Side-chain swaps in a minibinder against a ParE-like toxin

The starting design is a 63-residue minibinder that lays two helices and a C-terminal loop against its target, a ParE-like toxin domain protein from a bacterial type II toxin-antitoxin system.

Starting design: EELAYFIVRQIARHYAGDPEFRRLLRRFRRAGPDTLADAFRAILEFVERSGKWKRWRYLEELQ

Target: MTRIAEVIQAPVFEKQKKKLHKQDIKNLDTAVRTIINNPVAGDMKKGDLQGIRVYKYKSNDRQILLAYKVSDSTLFLYAFGSHENFYRDLKKYLQK

The two are predicted to dock like this:
């Protein structure tokens, strides 16, 4: 098990975070701490995702998906979004 | 596969105006089952080298 020594966020992740209300930021912070303490908490999607894991957590009665990767003791935070918007956008995207 | 499209869509909101990103996005959209992982990895590598990743500040560090 790799202990996390550094946590960095992608520019897109930071931009999404800046749009959150304070309570949602607190919930996101809790989710990141959970991942730090257990980096395998998120589901690893086999095949196409090259080590990306997704952690699901609840915030304000919404399910949030947080995409992250761990490499060399560094936690890379890529993006997050609500579960409902995820499926809606995915269906629209795949139907093309 | 479904998660890959979600992640790429979020990234695209940030990089949609970048010519190199648009080329990588077209590659990703055209990818078949055998090439999707490589196309996705190319996008992740672009993000990793093109933006400035910033250290995450915990809420506790603000107290």

Binder helix 1 places I7 against target A67, while helix 3 rests F40 and L44 on target I52. The binder's loop pairs its backbone with the target strand at V7 and Q9, and brings two tryptophans, W53 and W56, into the interface. All structures here are models, and every statement about binding is a prediction drawn from them, not a measurement. Each variant is compared with the parent sequence, meaning the best design up to that point, and swaps always refer to binder residues.

1. A37->W + W56->Y is expected to enhance affinity greatly. In helix 3, alanine touches only target D48, whereas tryptophan hydrogen-bonds to it and also reaches K45 and I52. In the loop, tyrosine keeps the backbone pairing and the hydrophobic contacts with target V7, F13, L28, V32 and L77, and adds a hydrogen bond to D29. The pose shifts, and either swap could contribute. This variant becomes the parent sequence.

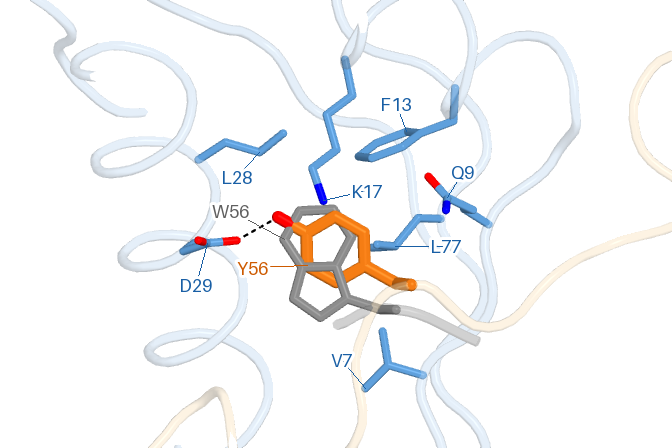
W56->Y among target V7, F13, K17, D29 and L77, with the old side chain gray, the new one orange and target residues blue. Throughout, dashed lines are the polar contacts of just the one model drawn; the discussion ignores those that don't recur across predictions.

2. With W53->F, the modelled interaction gets much weaker. The smaller ring at this loop position still meets target I8, Q9, A10, F76 and Y78 but no longer reaches L77. Elsewhere, binder R41 loses its salt bridge to target D48, so the cost may extend beyond the swapped site. The parent sequence is kept.

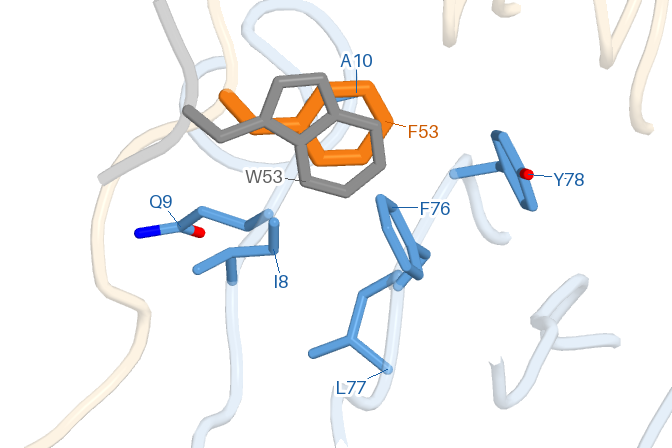
W53->F beside target I8, Q9, A10, F76, L77 and Y78.

3. F6->T + R13->Q leaves predicted affinity about where it was. Both swaps lie in helix 1. Threonine retains target L65 and S82 and trades H83 for G81, while position 13 has no lasting target contact as either residue. Neither swap is carried forward.

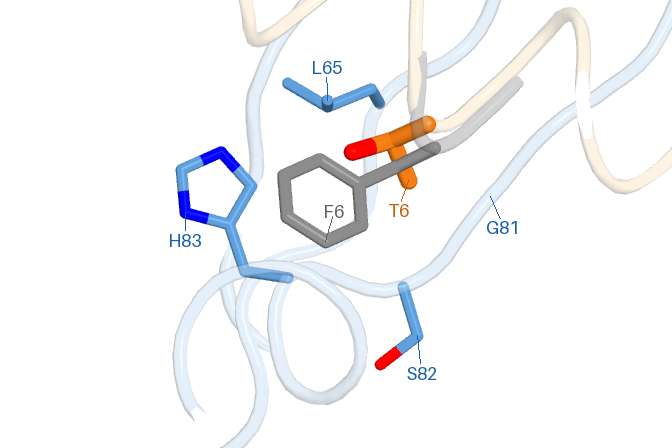
F6->T near target L65, G81, S82 and H83.

4. F6->T alone makes no appreciable difference to the modelled interaction. The same exchange of target H83 for G81 occurs, suggesting that the aromatic ring is dispensable here and that R13->Q was masking nothing. The parent sequence stands.

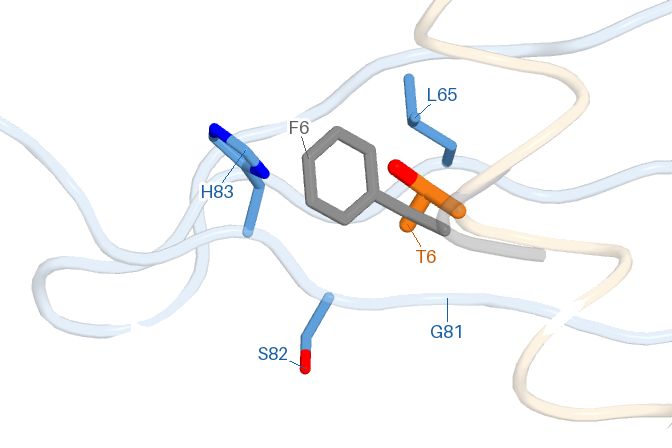
F6->T with target L65, G81, S82 and H83.

5. I7->V + Y56->A is expected to reduce affinity sharply. In helix 1, isoleucine contacts target V54, L65, A67 and A79, and the shorter valine holds none of them steadily. Alanine preserves the loop's backbone pairing but gives up target F13, K17, L28, V32 and L77, along with the D29 hydrogen bond. The pose shifts, and lost packing at either site could explain the result. Both swaps are discarded.

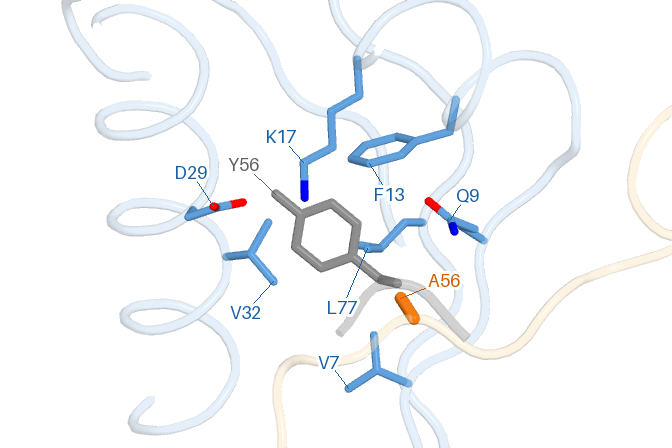
Y56->A among target V7, Q9, F13, K17, D29, V32 and L77.

6. The swap L44->E makes the modelled interaction far weaker. This helix 3 leucine sits against target I52, A67 and Y78; glutamate keeps only I52 and forms a salt bridge with K69. The new ion pair probably cannot repay the cost of putting a charge on a largely nonpolar patch. Leucine stays.

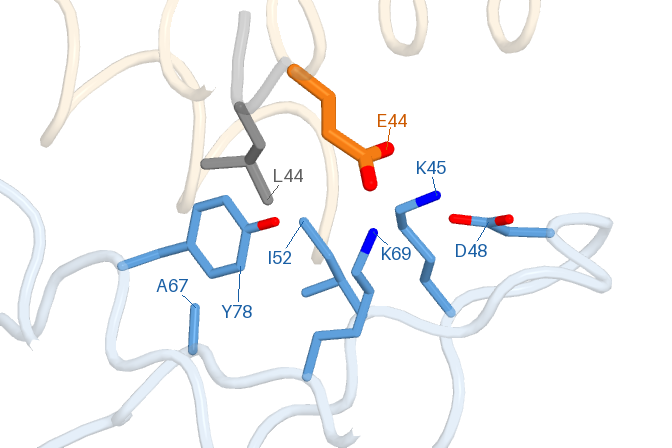
L44->E near target I52, A67, K69 and Y78.

7. For I7->E + Y56->I, a large drop in affinity is predicted. Glutamate loses the hydrophobic contacts of I7 and only grazes the target from A79 to S82. Isoleucine at 56 stays along the target strand at V7, I8 and Q9, without the ring's reach to F13, K17 or D29. Either loss may be responsible, and the variant is set aside.

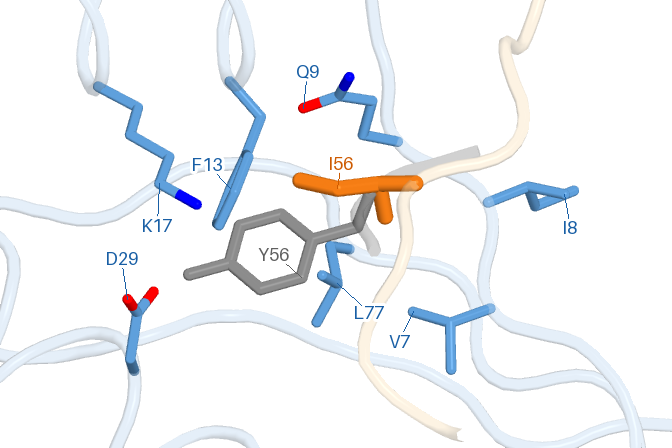
Y56->I with target V7, I8, Q9, F13, K17 and D29.

8. L44->F + K52->I also gives a much weaker modelled interaction. Phenylalanine meets the same target residues as leucine, and loop position 52 only brushes target P11 before and after. The pose shifts, however, and binder I7 loses target V54 and L65. The bulkier ring may displace the helices, but its effect is not isolated. The parent sequence is unchanged.

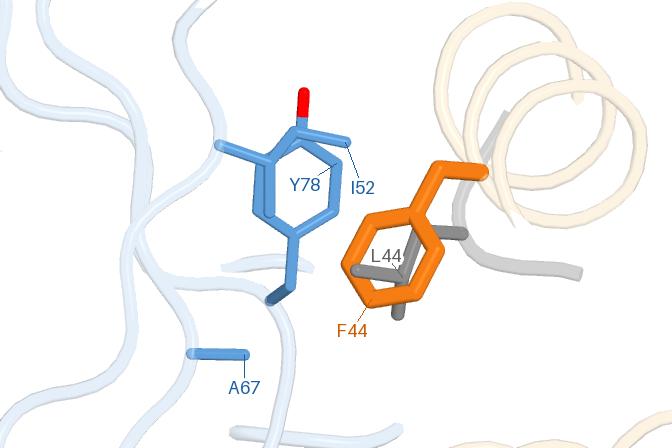
L44->F against target I52, A67 and Y78.

9. L62->Y is expected to reduce affinity. Near the end of the loop, leucine touches target I36 and makes a backbone hydrogen bond to R33. Tyrosine loses both and has only a glancing contact with target K17 in a shifted pose, which suggests that it fits the leucine's site poorly. The swap is dropped.

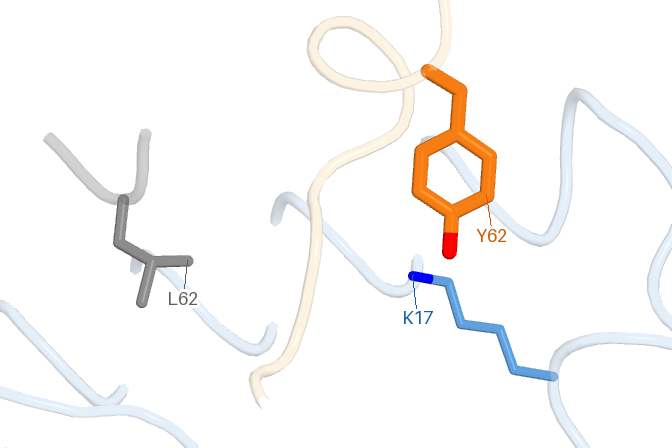
L62->Y near target K17, with the old binder laid onto the new pose.

10. With F6->T + W53->F, the modelled interaction gets stronger. Threonine again exchanges target H83 for G81, and phenylalanine again keeps all of the tryptophan's partners except L77. On this same parent sequence, the first swap alone is neutral and the second strongly unfavorable, so the benefit belongs to the pair. The contacts do not explain it. Both swaps enter the parent sequence.

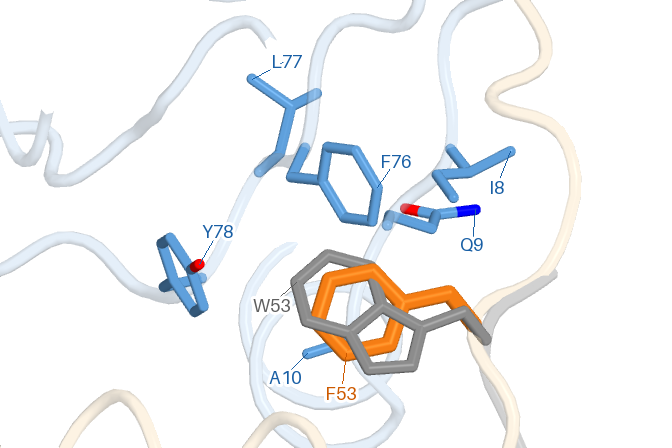
W53->F among target I8, Q9, A10, F76, L77 and Y78.

11. A4->L is expected to enhance affinity. Alanine at this helix 1 position has no stable target contact, and leucine only skims target V54. Meanwhile, binder W37 gains target V54 and binder L3 gains target H83, so leucine may help by settling other side chains against the surface. The swap is carried forward.

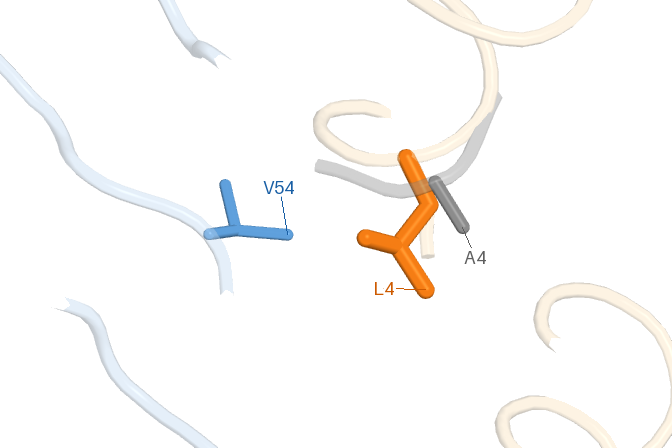
A4->L beside target V54.

12. Q10->S + R55->Y weakens the modelled interaction. In helix 1, serine replaces glutamine's packing against target Q16 with hydrogen bonds to Q16 and the F80 backbone. Tyrosine keeps the loop's backbone bond to target Q9 and adds E6 and I8. However, binder Y56 and R57 lose their hydrogen bonds to target K17. The contacts give no clear cause, and neither swap is kept.

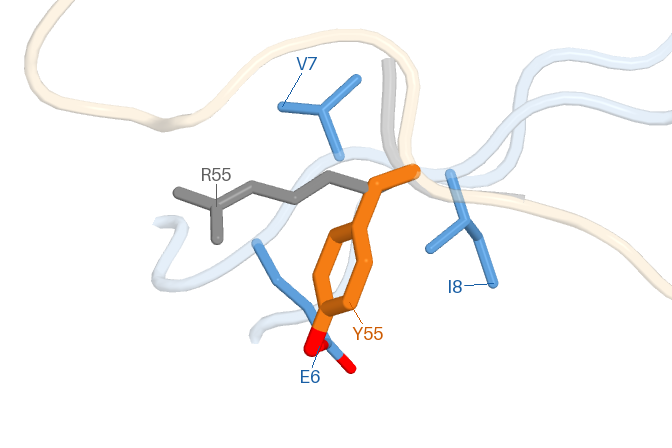
R55->Y alongside target E6, V7 and I8.

13. After D38->A + K54->Q, expected affinity is essentially the same. Position 38 in helix 3 makes no persistent target contact either way. Position 54 pairs with target Q9 through its backbone, which glutamine can do as well as lysine. The parent sequence is retained.

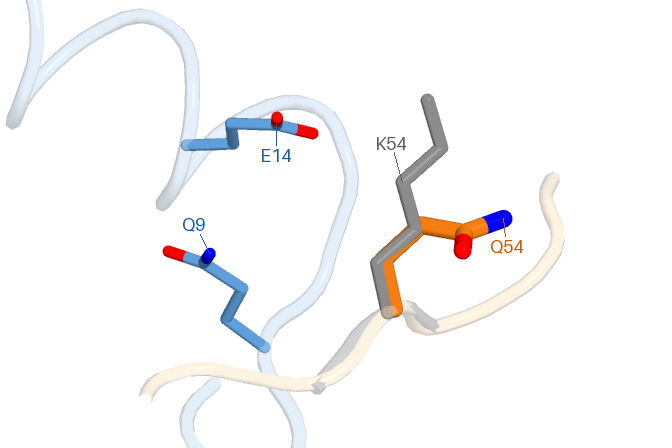
K54->Q near target Q9 and E14.

14. R9->N + V47->A is expected to reduce affinity. Where arginine in helix 1 only brushes target S82, asparagine hydrogen-bonds to the F86 backbone and contacts D89 and L90. In helix 3, alanine loses valine's contact with target Y78. That lost nonpolar packing may outweigh the gains, though the two effects cannot be separated. The variant is not adopted.

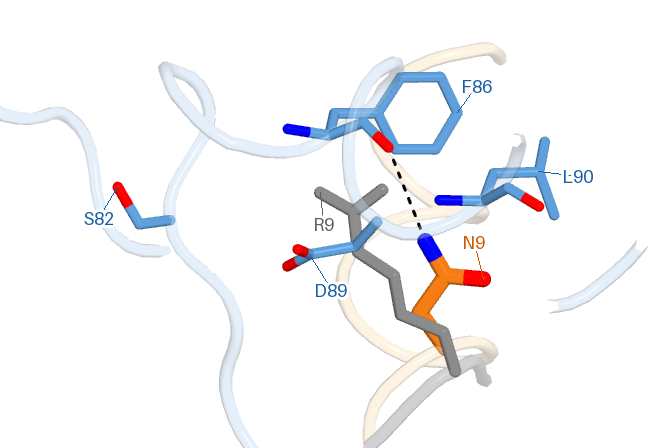
R9->N with target S82, F86, D89 and L90.

15. The reversion W37->A makes the modelled interaction weaker. Tryptophan spans target M44, K45, I52 and V54, whereas alanine meets only K45 and K46. This single swap supports a contribution from the large ring, probably through covering hydrophobic surface that a methyl group cannot reach. Tryptophan remains.

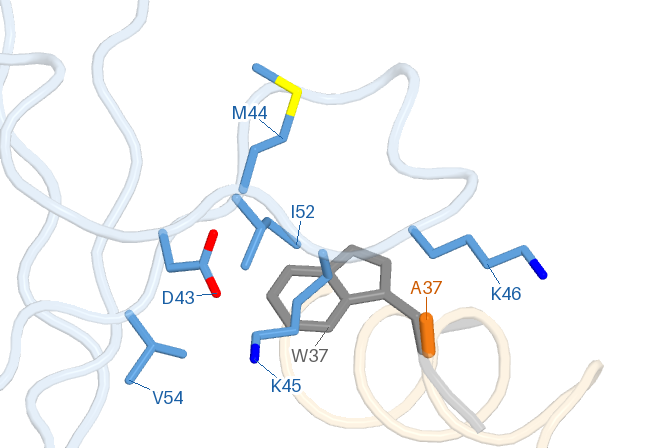
W37->A near target M44, K45, K46, I52 and V54.

16. F53->L + Q63->Y lowers predicted affinity. Leucine retains target I8, Q9, A10 and F76 but loses Y78. At the binder's C terminus, glutamine's faint contact with target K22 gives way to no steady contact. The missing aromatic ring at 53 is a plausible cause, although it is not tested alone. Both swaps are left out.

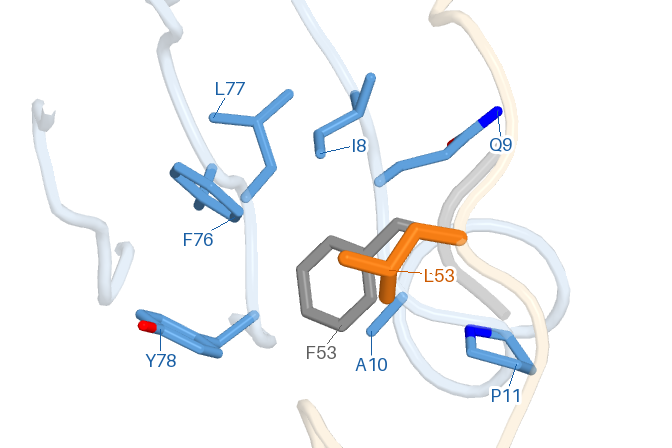
F53->L among target I8, Q9, A10, F76 and Y78.

17. With E2->S + L4->I, the modelled interaction holds roughly steady. Neither glutamate nor serine at the start of helix 1 engages the target consistently. Isoleucine lightly touches target L65 as well as V54 and appears to serve much as leucine does. The parent sequence stays as it is.

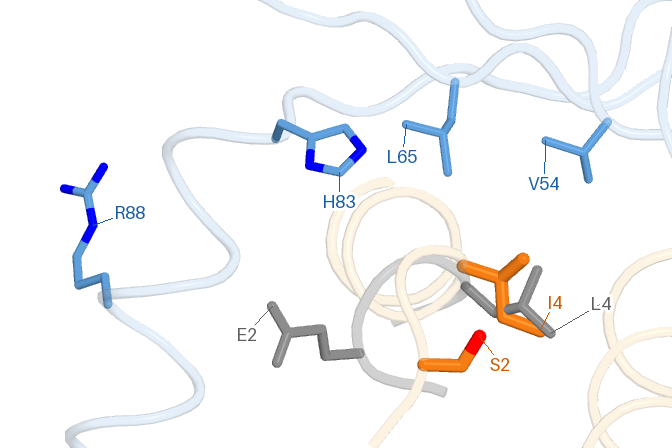
L4->I and E2->S with target V54, L65, H83 and R88.

18. I7->G + R55->K is expected to reduce affinity substantially. Lysine preserves the backbone hydrogen bond to target Q9. Glycine removes the side chain that lay against target V54, L65, A67 and A79, leaving marginal contact with F80 and G81. Since glycine also tends to destabilize helices, it is the likelier cause. The variant is discarded.

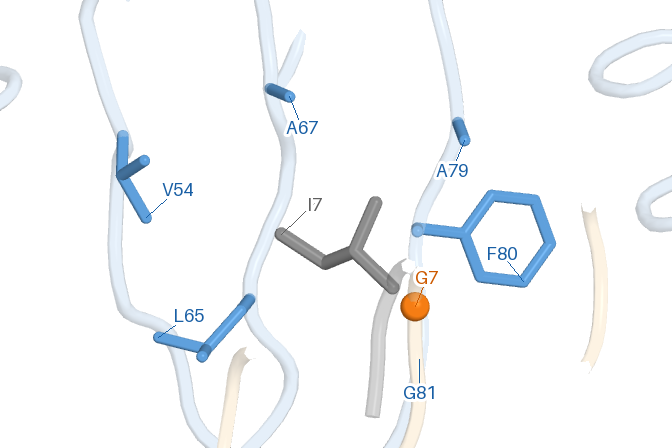
I7->G near target V54, L65, A67, A79, F80 and G81.

19. For I11->M + V47->K, the modelled interaction gets far weaker. In the parent sequence, I11 in helix 1 rests on target A79 and V47 in helix 3 on target Y78. The variant cannot be placed reliably, so its contacts are unknown. A longer side chain at one nonpolar site or a charge at the other might disrupt the fit. Neither swap is retained.

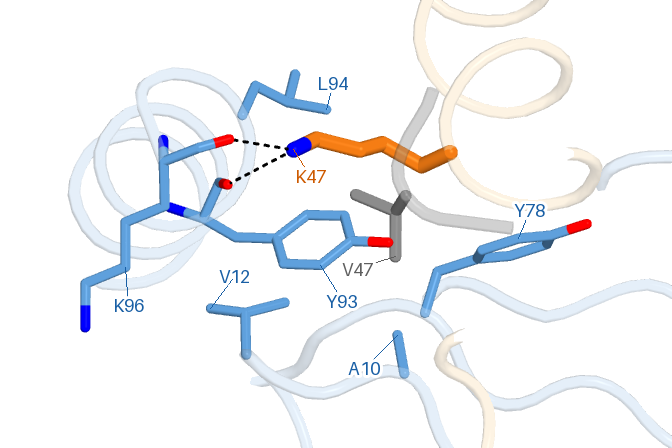
V47->K with target A10, V12, Y78, Y93, L94 and K96.

The best design overall is variant 11, which carries A4->L + F6->T + A37->W + W53->F + W56->Y. Its interface is modelled with confidence, and it is predicted to bind much more strongly than the starting design.

Final design: EELLYTIVRQIARHYAGDPEFRRLLRRFRRAGPDTLWDAFRAILEFVERSGKFKRYRYLEELQ

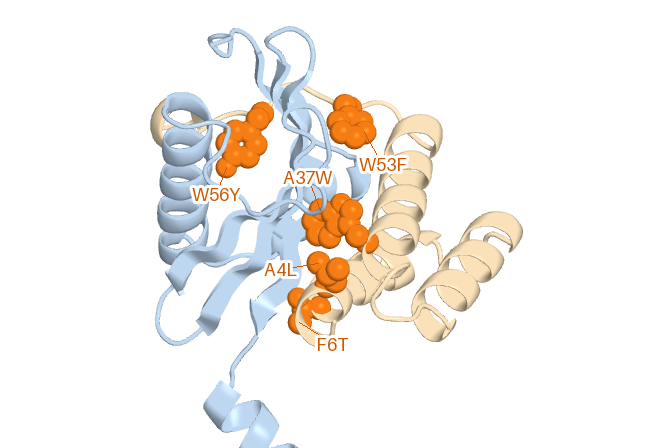
The final complex, with the target pale blue, the binder pale orange and side chains that differ from the start as orange spheres.

The predictions favor a binder that covers the target's nonpolar strand surface with well-fitted hydrophobic side chains. In helix 1, I7 meets target V54, L65, A67 and A79, with I11 alongside and leucine or isoleucine at position 4. In helix 3, a large ring at 37 spans target M44 to V54, while F40, L44 and V47 continue the cover from I52 to Y78. Binder E48 borders this patch with a salt bridge to target K69.

In the loop, the favored arrangement pairs the backbone of positions 54 and 56 with target Q9 and V7 and keeps aromatic residues at 53 and 56. Tyrosine at 56 combines hydrophobic packing with hydrogen bonds to target K17 and D29. Phenylalanine at 53 is favored over tryptophan only together with threonine at 6. Binder positions 2, 13, 38 and 54 appear tolerant of the swaps tried.

The predictions argue most directly against glutamate at binder position 44, alanine at 37 and tyrosine at 62. Paired swaps also suggest avoiding smaller or charged residues at 7 and 47, extra bulk at 44, and the loss of either aromatic ring at 53 or 56.